Researcher: The target is a staphylococcal protein: MNLFTVYLEKIYQNTIKSSIVNCQENLNKKLHSTKQYIQYLNRKRVYIVELIEKLTLEIENKYIDLLDQYQISNIQRMENIENAELNALMKELNEAETDCARIEADLTYQNKTRITLERECDMIAQMSLVA

The starting binder is: SSAREERRQLEIQIRLMVGDLRLARILRRRRRAAGLGAEPTEEDRLDEAALDIGSAFRSGRISTDEAIRQLRASRSPNARAIADLALSV

The predicted pose of the binder on its target:
Amino acid sequence: MNLFTVYLEKIYQNTIKSSIVNCQENLNKKLHSTKQYIQYLNRKRVYIVELIEKLTLEIENKYIDLLDQYQISNIQRMENIENAELNALMKELNEAETDCARIEADLTYQNKTRITLERECDMIAQMSLVA
Amino acid sequence: SSAREERRQLEIQIRLMVGDLRLARILRRRRRAAGLGAEPTEEDRLDEAALDIGSAFRSGRISTDEAIRQLRASRSPNARAIADLALSV
């Protein structure tokens, strides 16, 4: 084996290692960004769930107030009461639930993306060990 | 007094109604997160059965006492929680 052939083989192997390192860096950056976004979505989900529980309690209390106002003796009549404050609370609750559903759907998607990236990072890490 | 007892019964009924509304929203959110075509879990089926109890109550097909009995007998933790909260008034 002559020195020129050994030199070319070293250049080839260094090119492969550099390509693996660049791929690994890109995957790690994407994984990090995905994890940060998942953390953000989880914080938003906690807030929205707490808002939904708060609005549910306010609606309950409003129904109790309506017992006094209308002297209601039958729960079936309670469901059909027209009240501006109750309607506004129900609208806010519906909006919060819509936001919660969007956040939960995005979390499902982002967690699938994270798992895929983790697998790819593992595979590229194995390549760097062999190379 | 009789008025106090009547008020307490109505408050129990309101808490059952709101609890049923809350359970419907919990189930809807869980199903959306699972995605289109996902098979119902056992938890989903138990919560759906609890919503049927709530529907029967709200339509007058069963009494308040019967609704509470059925919810407490349910294998759904959410159903049992609704009954317990309603009685804690």

Modeller: All structures and outcomes here are computed predictions, untested by experiment.

Researcher: In the binder's first helix, M17 rests against target Y63, I75 and E79, while R25 grazes L93 and E97. Is M17Y/R25A predicted to bind more tightly or more loosely?

Modeller: Neither, so the starting design remains the parent. Y17 keeps target Y63 and E79 and trades I75 for M78, perhaps an even exchange. A25 just reaches N94.

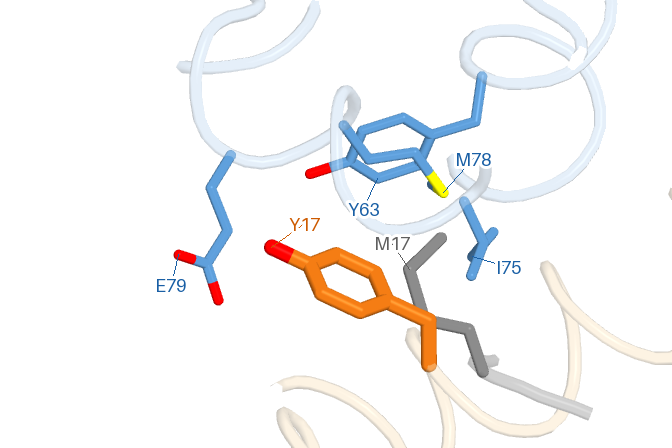
M17Y beside target Y63, I75, M78 and E79, with the old side chain gray, the new orange and the target blue. These views use one predicted model apiece and draw its polar contacts as dashes; the text goes by what most predictions agree on, which may be fewer bonds.

Researcher: Binder V18 sits against target E60 and Y63, and R29 brushes E97. Would one anticipate weaker binding from V18R/R29H?

Modeller: Yes, far weaker binding is anticipated. No reliable pose emerges, so contacts cannot explain it, though a long, charged arginine may fit poorly in valine's place.

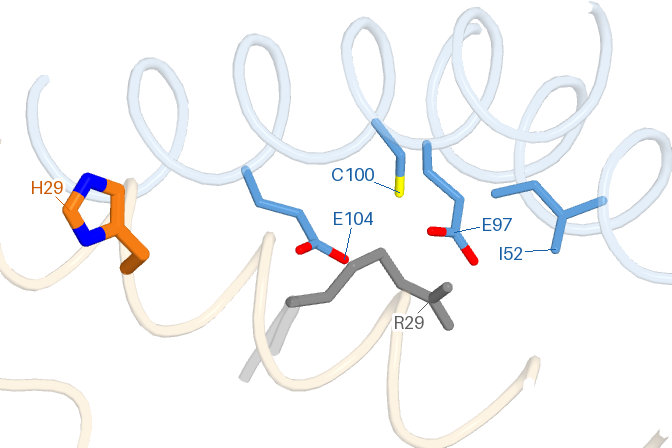
R29H laid onto the parent's pose, near target I52, E97, C100 and E104.

Researcher: Binder R7 touches target L67 and forms a salt bridge with D68. Does R7K/R29M, again replacing the arginine near target E97, affect predicted binding?

Modeller: Yes, it weakens it greatly. Lysine preserves the charge, but without a dependable pose, the cause and the responsible substitution remain unclear.

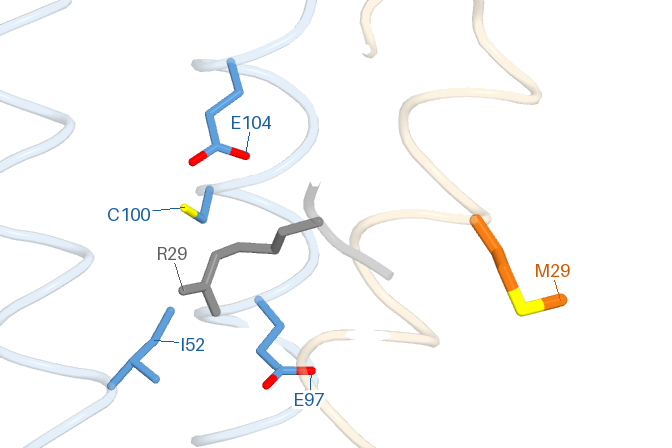
R29M laid onto the parent's pose, near target I52, E97, C100 and E104.

Researcher: Binder E11 grazes target I64, and I14 lies against Y63, I64 and L67. Estimate whether E11R/I14V improves, impairs or maintains binding.

Modeller: It is predicted to improve it, and this variant becomes the parent. R11 hydrogen-bonds to target N61 and leans on I64, while V14 meets E60, Y63 and I64. A positive charge plausibly suits the acidic surroundings, though the smaller valine could also contribute.

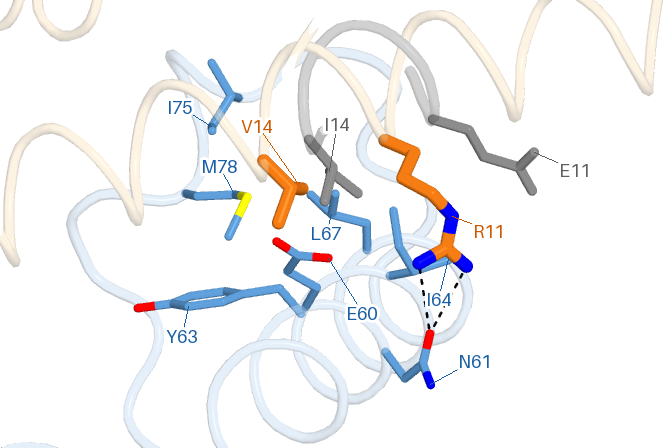
E11R/I14V among target E60, N61, Y63, I64 and L67.

Researcher: Binder M17 now touches target Y63, I75 and M78, while R28 has no lasting contact. Tell me if M17Y/R28E compromises binding.

Modeller: It doesn't; predicted binding strengthens, and both substitutions are carried forward. Y17 lies against target Y63, I75 and E79, hydrogen-bonding to E79. That bond may help, but M17Y was part of a neutral variant earlier, so the accompanying substitutions may matter.

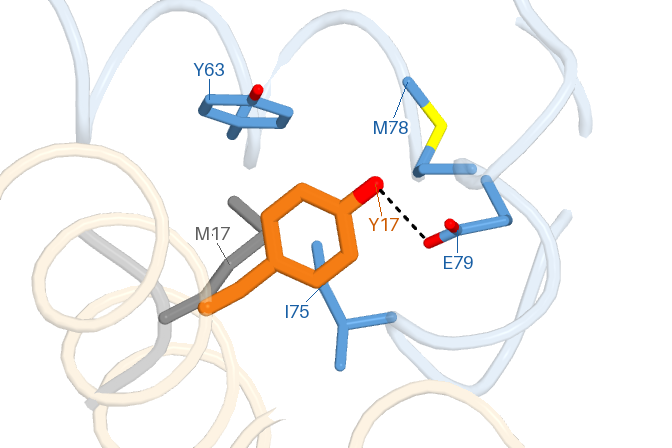
M17Y beside target Y63, I75, M78 and E79.

Researcher: Binder Q13 touches target N74 and I75, hydrogen-bonding to the I75 backbone. R58, in the binder's second helix, pairs with target E79. Is Q13A/R58Y modelled as tighter or looser?

Modeller: Looser. A13 still touches target I75, Y58 only skims Q76, and binder R11 loses its links to target E60 and N61. Alanine's side chain cannot hydrogen-bond, which may explain part of the loss.

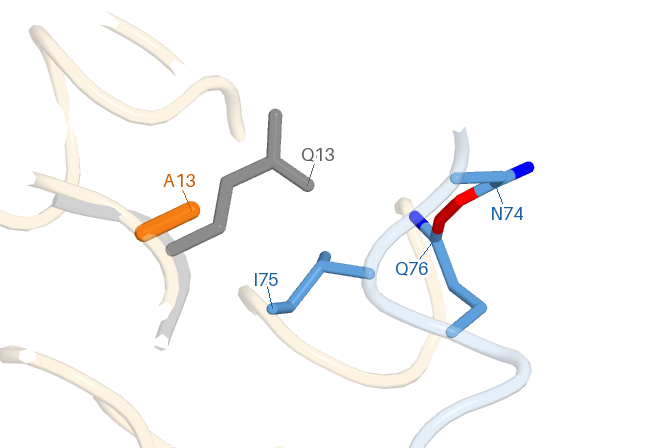
Q13A beside target N74, I75 and Q76.

Researcher: Binder R15 forms a salt bridge with target E60, and R25 brushes M90 and N94. Would one expect R15Y/R25Y to bind less well?

Modeller: Yes, much weaker binding is expected. Y25 settles against target M90 and L93, and Y15 against E60, but E60 loses its salt bridges to binder positions 11 and 15. Aromatic packing apparently cannot replace that charge pairing.

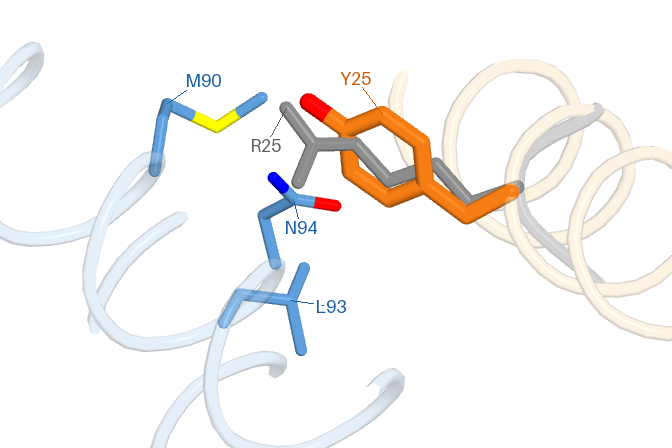
R25Y near target M90, L93 and N94, with the parent laid onto the new pose.

Researcher: Binder V14 touches target E60 and Y63, while R29 now hydrogen-bonds to N94 and pairs with E97. Does V14Y/R29N change anything?

Modeller: Yes, it weakens predicted binding. Y14 additionally reaches target I64, I75 and M78, but binder Y17 and V18 lose target Y63, and N29 holds nothing steadily. The ring may crowd its neighbours, and asparagine may be too short.

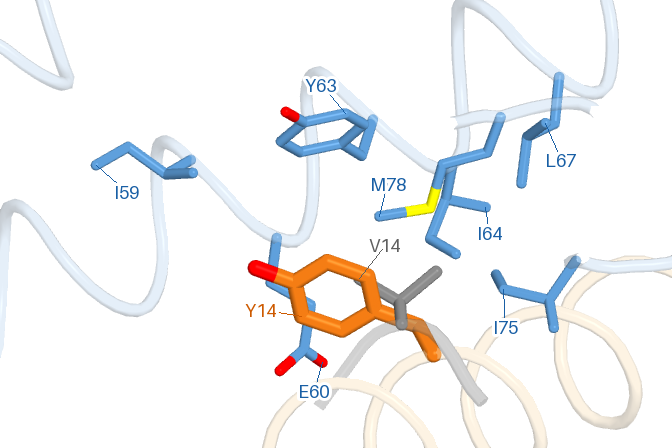
V14Y among target E60, Y63, I64, I75 and M78.

Researcher: Binder V14 and Y17 share target Y63, Y17 bonds to E79, and binder D20 has no stable partner. What is your estimate for V14I/Y17Q/D20F?

Modeller: Predicted binding is severely impaired, with no trustworthy pose to show why. Losing the aromatic ring at 17 is one possibility.

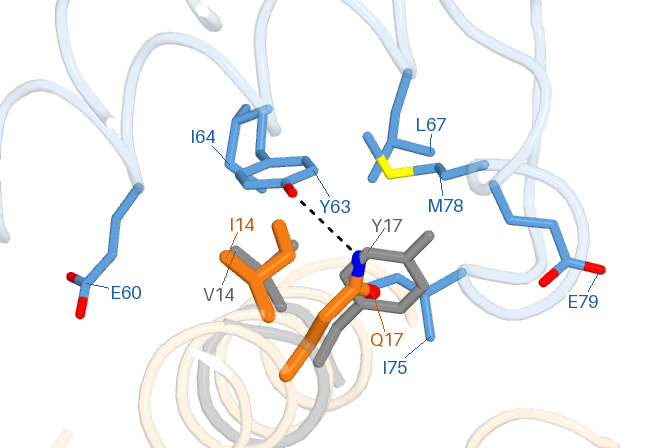
V14I/Y17Q near target E60, Y63, I64, I75 and E79.

Researcher: Binder L10 touches target S73, and Q13 bonds to the I75 backbone. Tell me if L10N/Q13W compromises binding.

Modeller: Yes, modelled binding suffers. N10 meets target L67, and W13 rests on I75 without the hydrogen bond. Binder R11 also loses its salt bridge. Both replacements of Q13 forfeit the backbone bond, suggesting it matters, though neither comes alone.

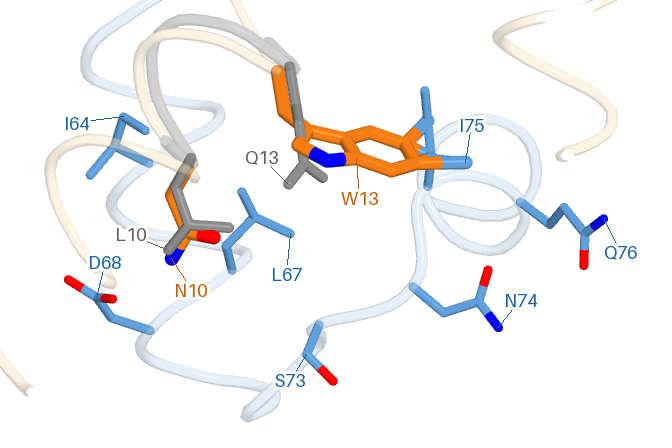
L10N/Q13W near target L67, S73, N74 and I75.

Researcher: Next to binder L10 on target S73, R11 engages target E60, N61 and I64. Is L10W/R11L predicted to bind more tightly or more loosely?

Modeller: More loosely. W10 spreads across target L67, I72, S73 and N74, but L11 merely rests on E60. Losing arginine's polar interactions may outweigh the broader packing.

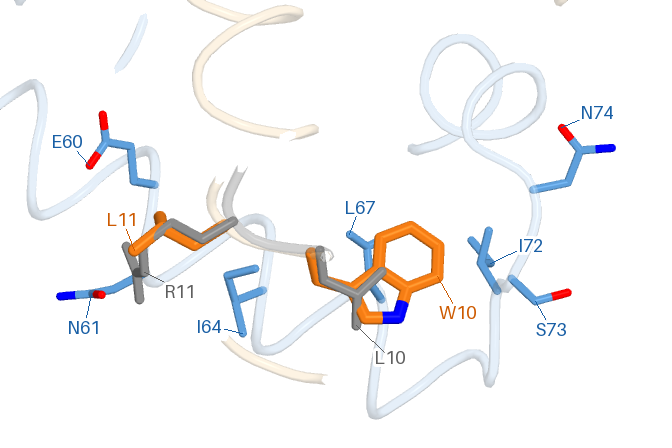
L10W/R11L among target E60, N61, L67, I72, S73 and N74.

Researcher: Binder G37, in a loop, and L85, in the fourth helix, make no persistent target contact. Would one anticipate weaker binding from G37D/L85S?

Modeller: No, comparable binding is anticipated, and the parent stays. Neither new residue engages the target, which probably explains it.

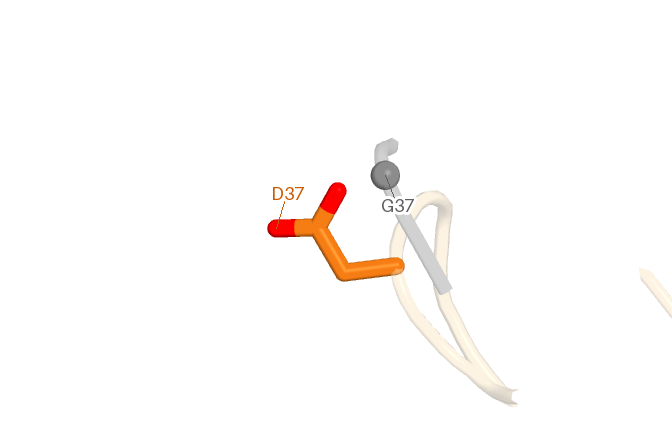
G37D, with no target residue close enough to draw.

Researcher: Binder R11 bonds to target E60 and N61, V14 touches E60 and Y63, and Y17 bonds to E79. Does restoring their starting residues, R11E/V14I/Y17M, do anything?

Modeller: Yes, computed binding weakens. E11 touches target I64, I14 meets Y63 and I64, and M17 keeps tyrosine's packing partners. The polar bonds from 11 and 17 vanish, and E11 may repel target E60.

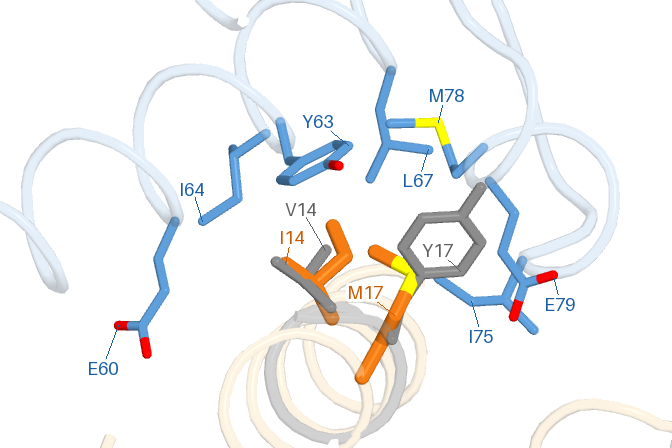
V14I/Y17M near target Y63, I64, I75 and E79.

Researcher: Binder R7, R11 and R22 form salt bridges with target D68, E60 and E97, respectively. Estimate the effect of R7H/R11I/R22N.

Modeller: A large loss of binding is predicted. H7 grazes target I64 and D68, I11 rests on I64, and N22 hydrogen-bonds to T56. Binder R25 picks up target E97, but removing so much positive charge from opposite an acidic surface probably costs more.

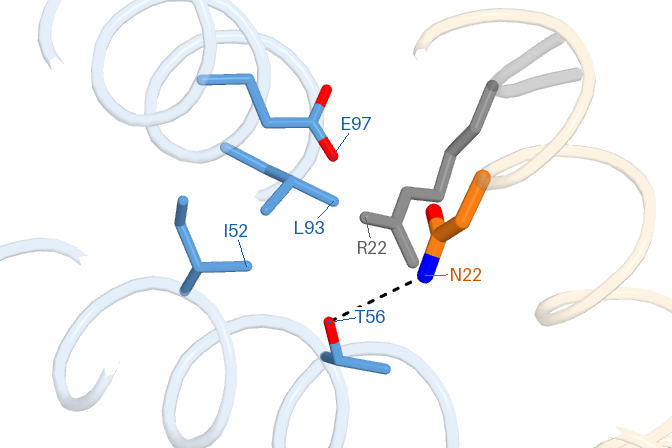
R22N near target I52, T56, L93 and E97.

Researcher: Binder R58 pairs with target E79, while G19 in the first helix and L36 in a loop lack steady contacts. Tell me if G19Q/L36G/R58M compromises binding.

Modeller: It doesn't; predicted binding strengthens, making this the parent. M58 lies against target I75, Q19 brushes T56, and G36 stays free. Binder L10 gains target I64, although R11 loses its salt bridge. Added hydrophobic packing may help, but no substitution is isolated.

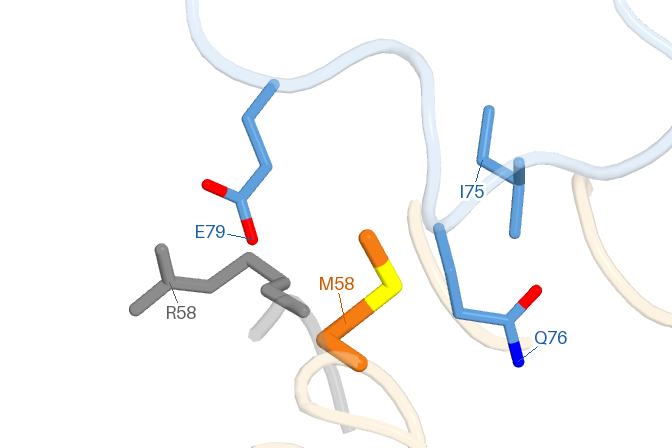
R58M beside target I75, Q76 and E79.

Researcher: Binder R25 now rests on target N94, and loop residue R61 has no regular partner. Is R25G/R61E modelled as tighter or looser?

Modeller: Neither, so the parent is retained. Neither new residue holds the target, and binder R29 loses its salt bridge to target E97, suggesting these contacts are dispensable here.

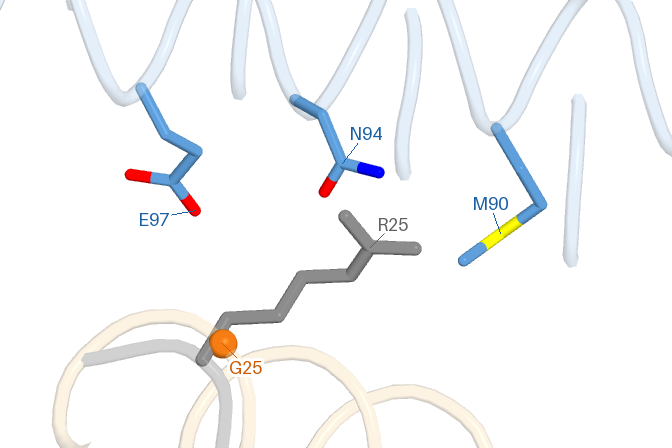
R25G near target M90, N94 and E97.

Researcher: Which design is best overall?

Modeller: The one carrying E11R/I14V/M17Y/G19Q/R28E/L36G/R58M, predicted to bind far better than the start: SSAREERRQLRIQVRLYVQDLRLARILERRRRAAGGGAEPTEEDRLDEAALDIGSAFMSGRISTDEAIRQLRASRSPNARAIADLALSV

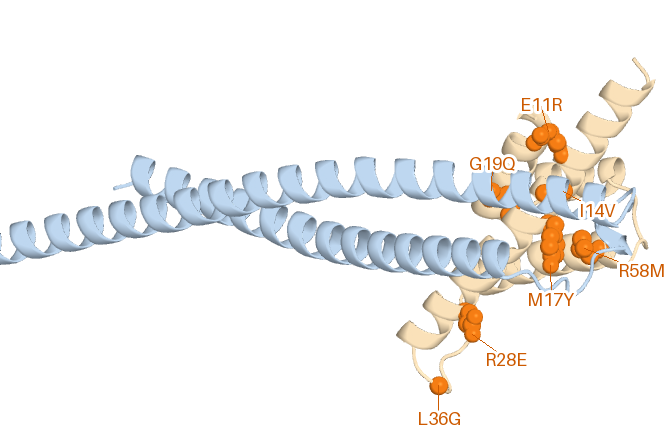
The final complex, with the target pale blue, the binder pale orange and side chains that differ from the start as orange spheres.

Researcher: What does this target want from a binder?

Modeller: The predictions favor a helix with a hydrophobic centre and positive flanks. Compact V14 and V18 and aromatic Y17 gather around target Y63, L10 covers target I64 and L67, and F57 and M58 from the second helix cover target I75. Binder Q13 supplies a hydrogen bond to that residue's backbone. Arginines at 7, 15, 22 and 29 pair with target D68, E60 and E97, and arginine also seems preferred at 11, even without a lasting salt bridge.

They disfavor stripping several of those arginines, losing the bond from 13, or placing bulky residues at 14 and 18, and broader aromatic contact does not ensure a gain. Since the substitutions come in groups, each single-position preference remains an inference.